# Substitutions in a minibinder against an SbsA Ig-like domain-containing protein

The target is an SbsA Ig-like domain-containing protein.

Target sequence: MRPGGLAVVAALAMAAPAQAAQAQDQIAPTDAPKVIGTFPPSGSLVPAGIGQIQVTYDRPMMDKSWSFTTGGEQQFPEVDGGPVISDDHRTFSLAVKLQPNSTYVVWMNSGHYQNFKDEQGRSATPYRLTFKTSE

Starting binder sequence: MSRRVLRNVNIGDDVRRVEVEDEDDYVEIAIYIFDPKEGIYDSLLVRILKEDAGKIVRIRGKDYRFEYDKEEDEVKIYRIR

All structures and outcomes here are computed predictions, with no experimental confirmation.

## Asp42Trp

When introduced into this binder, Asp42Trp is predicted to impair binding. Asp42, on the binder's third strand, hydrogen-bonds to target Ser67 and Asn115 and rests against Tyr113. The variant cannot be placed reliably on the target, but a bulky indole seems a poor replacement for a short hydrogen-bond acceptor. The starting sequence remains the working design.

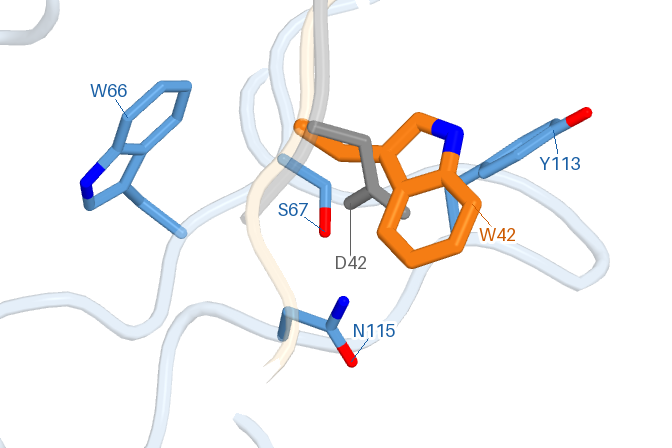
Asp42Trp, with the old side chain in gray, the new one in orange, and target Trp66, Ser67, Tyr113 and Asn115 in blue. Dashes in these pictures mark polar contacts in a single prediction; the description keeps to bonds found in a majority of the models.

## Glu19Ala and Gly39Lys

Glu19Ala and Gly39Lys together yield a looser predicted binder and are dropped. Glu19, on the first strand, forms a salt bridge with target Lys64, while Gly39, on the third, pairs its backbone with target Thr70. The variant's binding mode is uncertain; the missing carboxylate, a side chain where glycine had none, or both could be responsible.

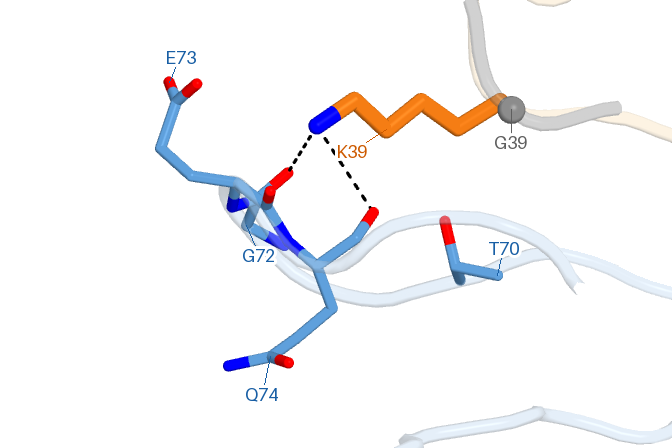
Gly39Lys, with target Thr70, Gly72, Glu73 and Gln74.

## Ile40Val and Tyr41Ile

In silico, Ile40Val with Tyr41Ile should not appreciably alter affinity. On the third strand, Val40 keeps the contact with target Tyr113 and adds Thr69. Tyr41 sits among target Trp66, Phe68, Phe76, Val79 and Leu94 and pairs its backbone with Phe68. Isoleucine preserves all this, but gives up the tyrosine's packing and hydrogen bonds to the backbone of target Gly81 and Gly82.

Elsewhere, target Lys64 trades its salt bridge with binder Glu19 for contact with Leu45. Hydrophobic filling and backbone pairing seem to matter more than the hydroxyl, though the substitutions could offset each other. Neither is kept.

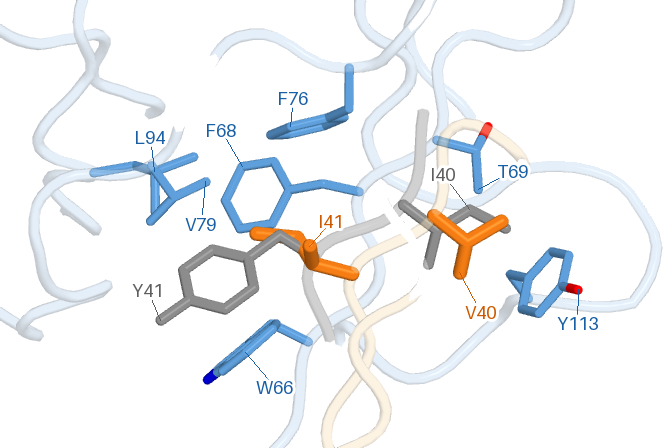
Ile40Val and Tyr41Ile, with the old binder overlaid on the new pose, among target Trp66, Phe68, Thr69, Phe76, Val79, Leu94 and Tyr113.

## Glu19Lys and Asp42Asn

Introducing Glu19Lys and Asp42Asn is predicted to impair binding severely, and the pair is discarded. No dependable complex emerges. Lys19 may repel target Lys64, which the glutamate attracted, and a neutral amide at 42 may bond less well to target Ser67 and Asn115. The two effects cannot be separated.

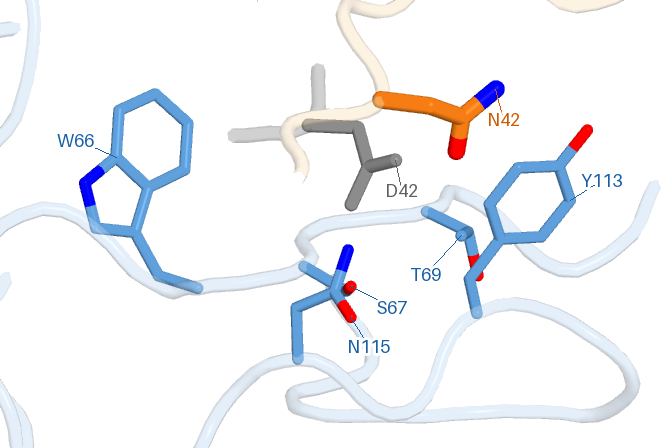
Asp42Asn, overlaid on the working design's pose, with target Trp66, Ser67, Thr69, Tyr113 and Asn115.

## Ser43Asp and Arg47Val

Ser43Asp and Arg47Val, applied to the third strand, yield a much looser predicted binder. Ser43 packs and pairs its backbone with target Trp66, and also hydrogen-bonds to the Lys64 backbone and to Asn115. Arg47 only grazes target Met62. A carboxylate may fit badly in the serine's closely bonded site, but that is an inference from a double substitution with no settled pose. Both are dropped.

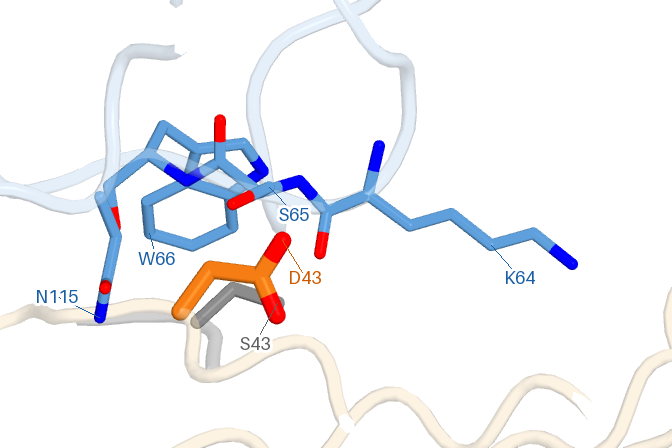
Ser43Asp, overlaid on the working design's pose, with target Lys64, Ser65, Trp66 and Asn115.

## Gly39Ser and Leu45Glu

In silico, Gly39Ser with Leu45Glu should lower affinity sharply, so the working design stands. Leu45, on the third strand, lies against target Met62, a nonpolar partner poorly matched to glutamate. Serine at 39 might also disturb the backbone pairing with target Thr70. The variant's placement is too uncertain to check either idea.

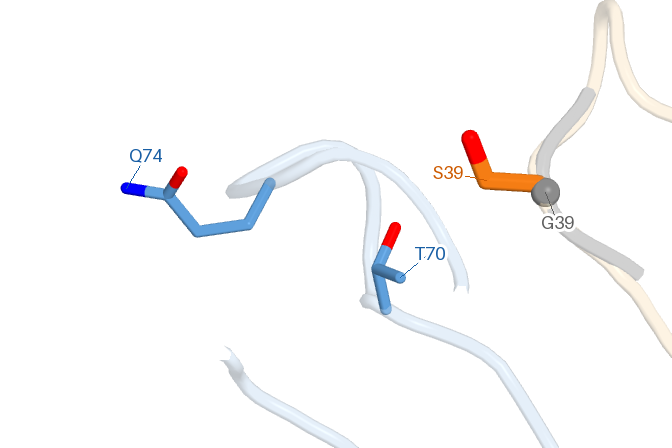
Gly39Ser, with target Thr70 and Gln74.

## Ser43Pro and Leu44Tyr

When introduced together, Ser43Pro and Leu44Tyr are expected to impair binding greatly, and neither is retained. Proline lacks both the serine hydroxyl and the amide hydrogen, so it plausibly disrupts bonding to the backbone of target Lys64 and Trp66. Neighboring Leu44 only brushes target Lys64 and Asn115, but without a trustworthy pose a penalty from the tyrosine cannot be excluded.

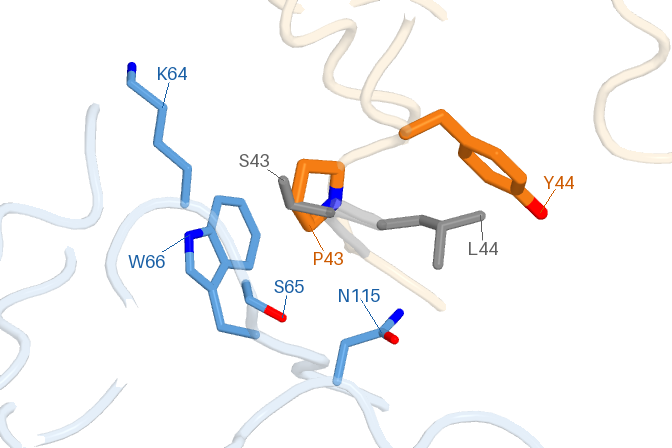
Ser43Pro and Leu44Tyr, with target Lys64, Ser65, Trp66 and Asn115.

## Tyr41Pro

Tyr41Pro alone yields a far looser predicted binder and is set aside. The variant has no well-defined binding mode. Unlike isoleucine, proline cannot donate a backbone hydrogen bond to target Phe68, and it probably distorts the strand while leaving much of the hydrophobic pocket empty.

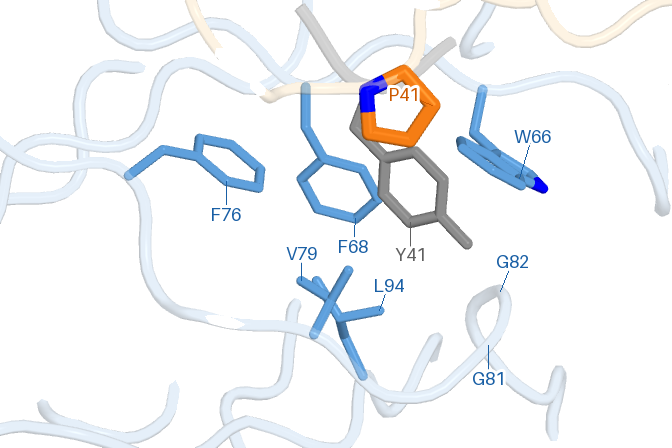
Tyr41Pro, overlaid on the working design's pose, with target Trp66, Phe68, Phe76, Val79 and Leu94.

## Tyr41Pro and Arg58Lys

By computation, Tyr41Pro with Arg58Lys should lower affinity drastically, and this variant is also dropped. Arg58, on the fourth strand, has no persistent contact with the target. The complex again cannot be modelled with confidence. Proline alone suffices for such a loss, and the conservative exchange at 58 does not rescue it.

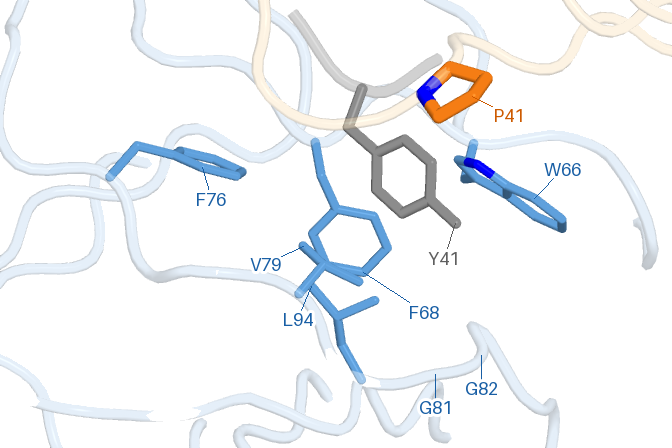
Tyr41Pro, with target Trp66, Phe68, Phe76, Val79, Gly81, Gly82 and Leu94.

## Leu44Gln

When introduced into this binder, Leu44Gln is predicted to improve binding, and it enters the working design. Both residues make only glancing contact with target Lys64 and Asn115. Binder Leu45 gains packing against Lys64, while Glu19 loses its salt bridge. These contacts do not clearly explain the gain; a polar side chain may simply suit the rim of the interface.

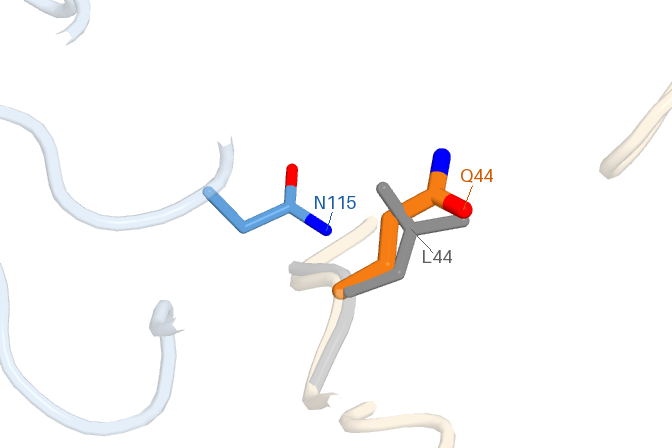
Leu44Gln, with target Asn115.

## Glu21Asn and Asp24Gly

Glu21Asn and Asp24Gly, applied to the new working design, yield a tighter predicted binder and are carried forward. On the first strand, Glu21's salt bridge with target Lys64 gives way to a marginal contact. Loop position 24 has no lasting target contact before or after. The binder shifts, and its Ala30 also leaves Lys64. Lost contacts hardly account for an improvement, so the new seating may be responsible, through either substitution.

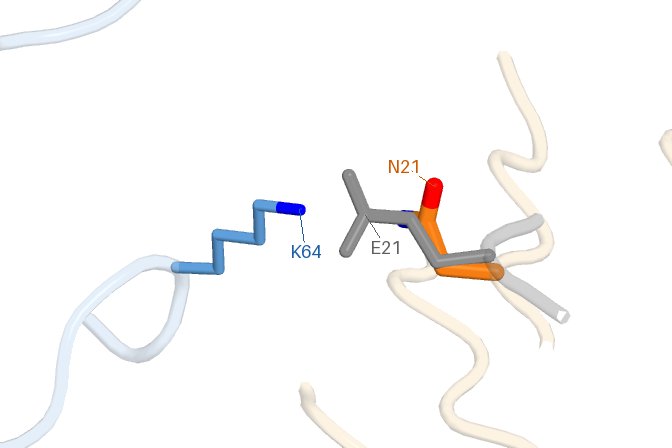
Glu21Asn, with target Lys64.

## Glu19Gly and Gln44Glu

In silico, Glu19Gly with Gln44Glu should lower affinity, and neither is kept. In the working design, Glu19 has regained its salt bridge to target Lys64, and Gln44 now rests against target Asn115. The variant moves on the target, with Gly19 losing the bridge and Glu44 keeping its contact. The cost could come from the lost ion pair, a flexible glycine within a strand, or the new charge at 44.

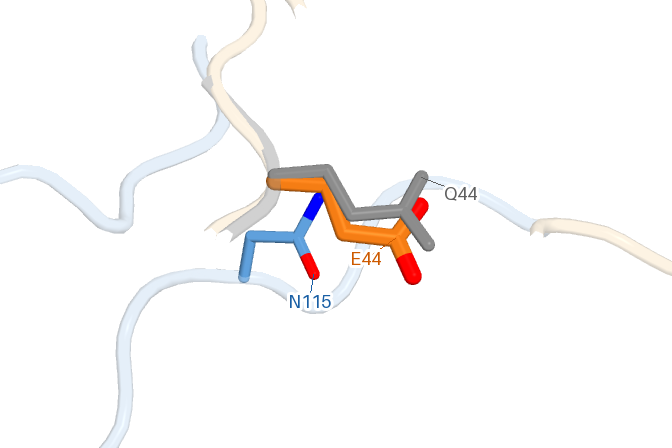
Gln44Glu, with target Asn115.

## Glu28Asp and Lys37Tyr

Introducing Glu28Asp and Lys37Tyr has essentially no predicted effect on binding, so the working design is unchanged. Glu28, on the second strand, forms a salt bridge with target Lys64 that the shorter aspartate loses as the pose shifts. Lys37, in a loop, skims target Gly72, whereas Tyr37 finds no steady partner. This particular bridge appears dispensable, unless the tyrosine compensates indirectly.

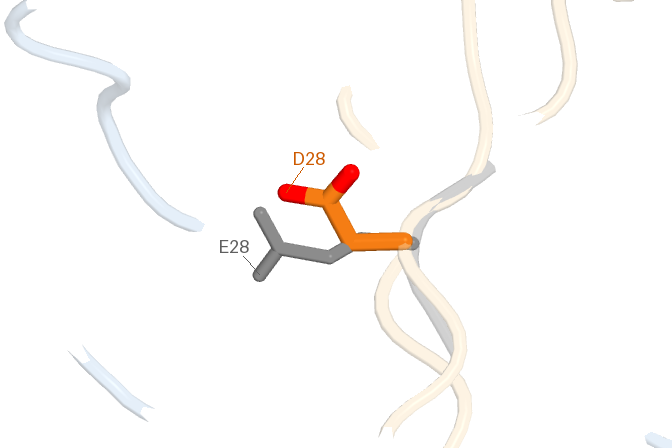
Glu28Asp, with the old binder overlaid on the new pose and no target residue near enough to draw.

## Ile11Leu and Phe34Tyr

Ile11Leu and Phe34Tyr yield a tighter predicted binder, and both join the working design. Phe34, on the second strand, lies against target Phe76 and Val79. Tyrosine keeps that packing and adds a hydrogen bond to the backbone of target Pro77. The binder resettles, and its Tyr41 no longer packs against target Gly81. The new bond is the likelier source of the gain, since loop position 11 never steadily engages the target, but neither substitution is tested alone.

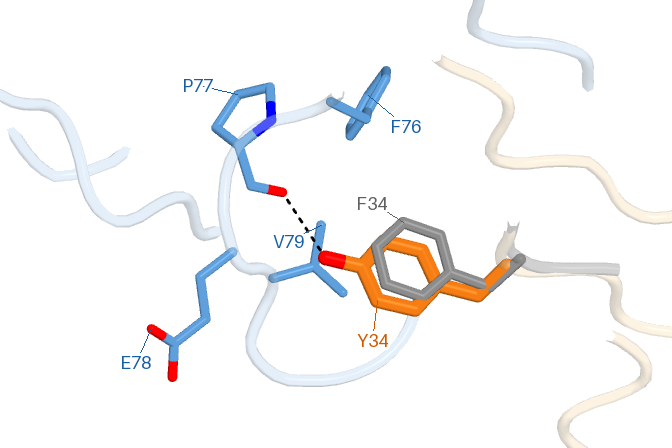
Phe34Tyr, with target Phe76, Pro77, Glu78 and Val79.

## Ile40Phe and Leu45Val

In silico, Ile40Phe with Leu45Val should lower affinity greatly, and the pair is discarded. Phe40 still meets target Tyr113 and adds Thr69, while Val45 leaves target Met62 for Lys64 and Ser65. Binder Gly39 gains a hydrogen bond to Thr70 and Tyr41 recovers Gly81, but Tyr34 and Tyr41 lose their packing against target Phe76 and Phe68, respectively. The larger ring, the shorter valine, or both seem to trade central hydrophobic contacts for less useful ones.

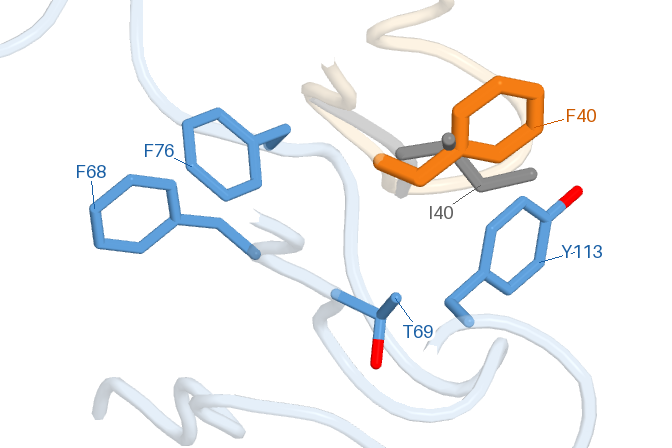
Ile40Phe, with target Phe68, Thr69, Phe76 and Tyr113.

## Ile40Thr

Introduced alone, Ile40Thr is predicted to impair binding severely and is not kept. Threonine still touches target Tyr113, but the binder moves. Its Gly39 gains a hydrogen bond to target Thr69 and its Tyr41 meets Gly81, while the hydrogen bonds from binder Tyr34 and Pro36 to the backbone of target Pro77 and Phe76 disappear. Similarly sized valine is tolerated in an earlier background alongside Tyr41Ile, which suggests that polarity is the problem.

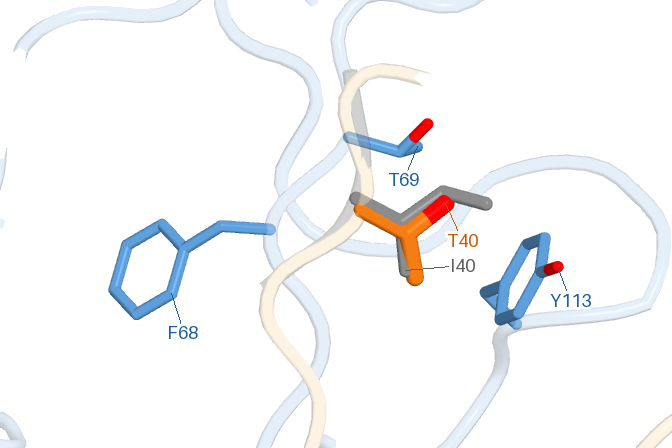
Ile40Thr, with target Phe68, Thr69 and Tyr113.

## The final design and what the target favors

The best design carries Ile11Leu, Glu21Asn, Asp24Gly, Phe34Tyr and Leu44Gln. It is predicted to bind far better than the starting binder, with a confidently modelled interface.

Final binder sequence: MSRRVLRNVNLGDDVRRVEVNDEGDYVEIAIYIYDPKEGIYDSQLVRILKEDAGKIVRIRGKDYRFEYDKEEDEVKIYRIR

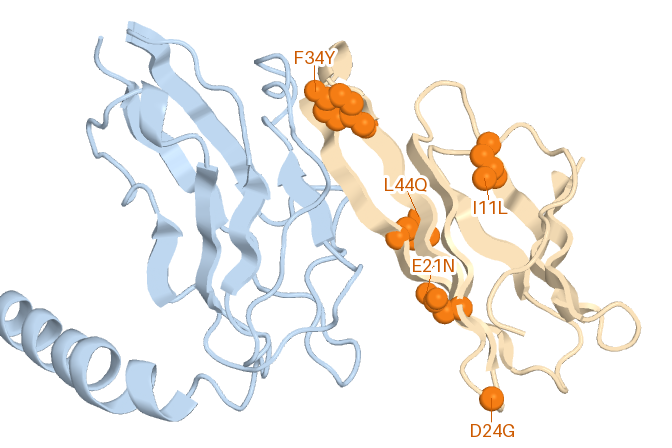
The final complex, with the target in pale blue, the binder in pale orange, and side chains that differ from the start as orange spheres.

The predictions favor a binder strand that pairs with the target's backbone, joining binder Gly39, Tyr41 and Ser43 to target Thr70, Phe68 and Trp66. Position 41 calls for a substantial hydrophobic side chain, either tyrosine or, alongside Val40, isoleucine. Position 40 is best aliphatic against target Tyr113, which binder Arg60 also packs against and hydrogen-bonds to. The favored strand keeps aspartate at 42 for target Ser67 and Asn115, a small serine at 43, glutamine at 44, and leucine at 45 against target Met62.

Around that strand, the predictions favor Tyr34, which combines aromatic packing with a bond to the target backbone, close to where binder Pro36 pairs with target Phe76. An acid at 19 facing target Lys64 looks worth keeping, although it is only ever replaced in double substitutions; the bridges from 21 and 28 appear expendable.

The clearest things to avoid are proline at 41, tryptophan at 42 and threonine at 40. With less certainty, the paired substitutions also argue against replacing Gly39, placing phenylalanine at 40, putting proline or aspartate at 43, and shortening or charging Leu45.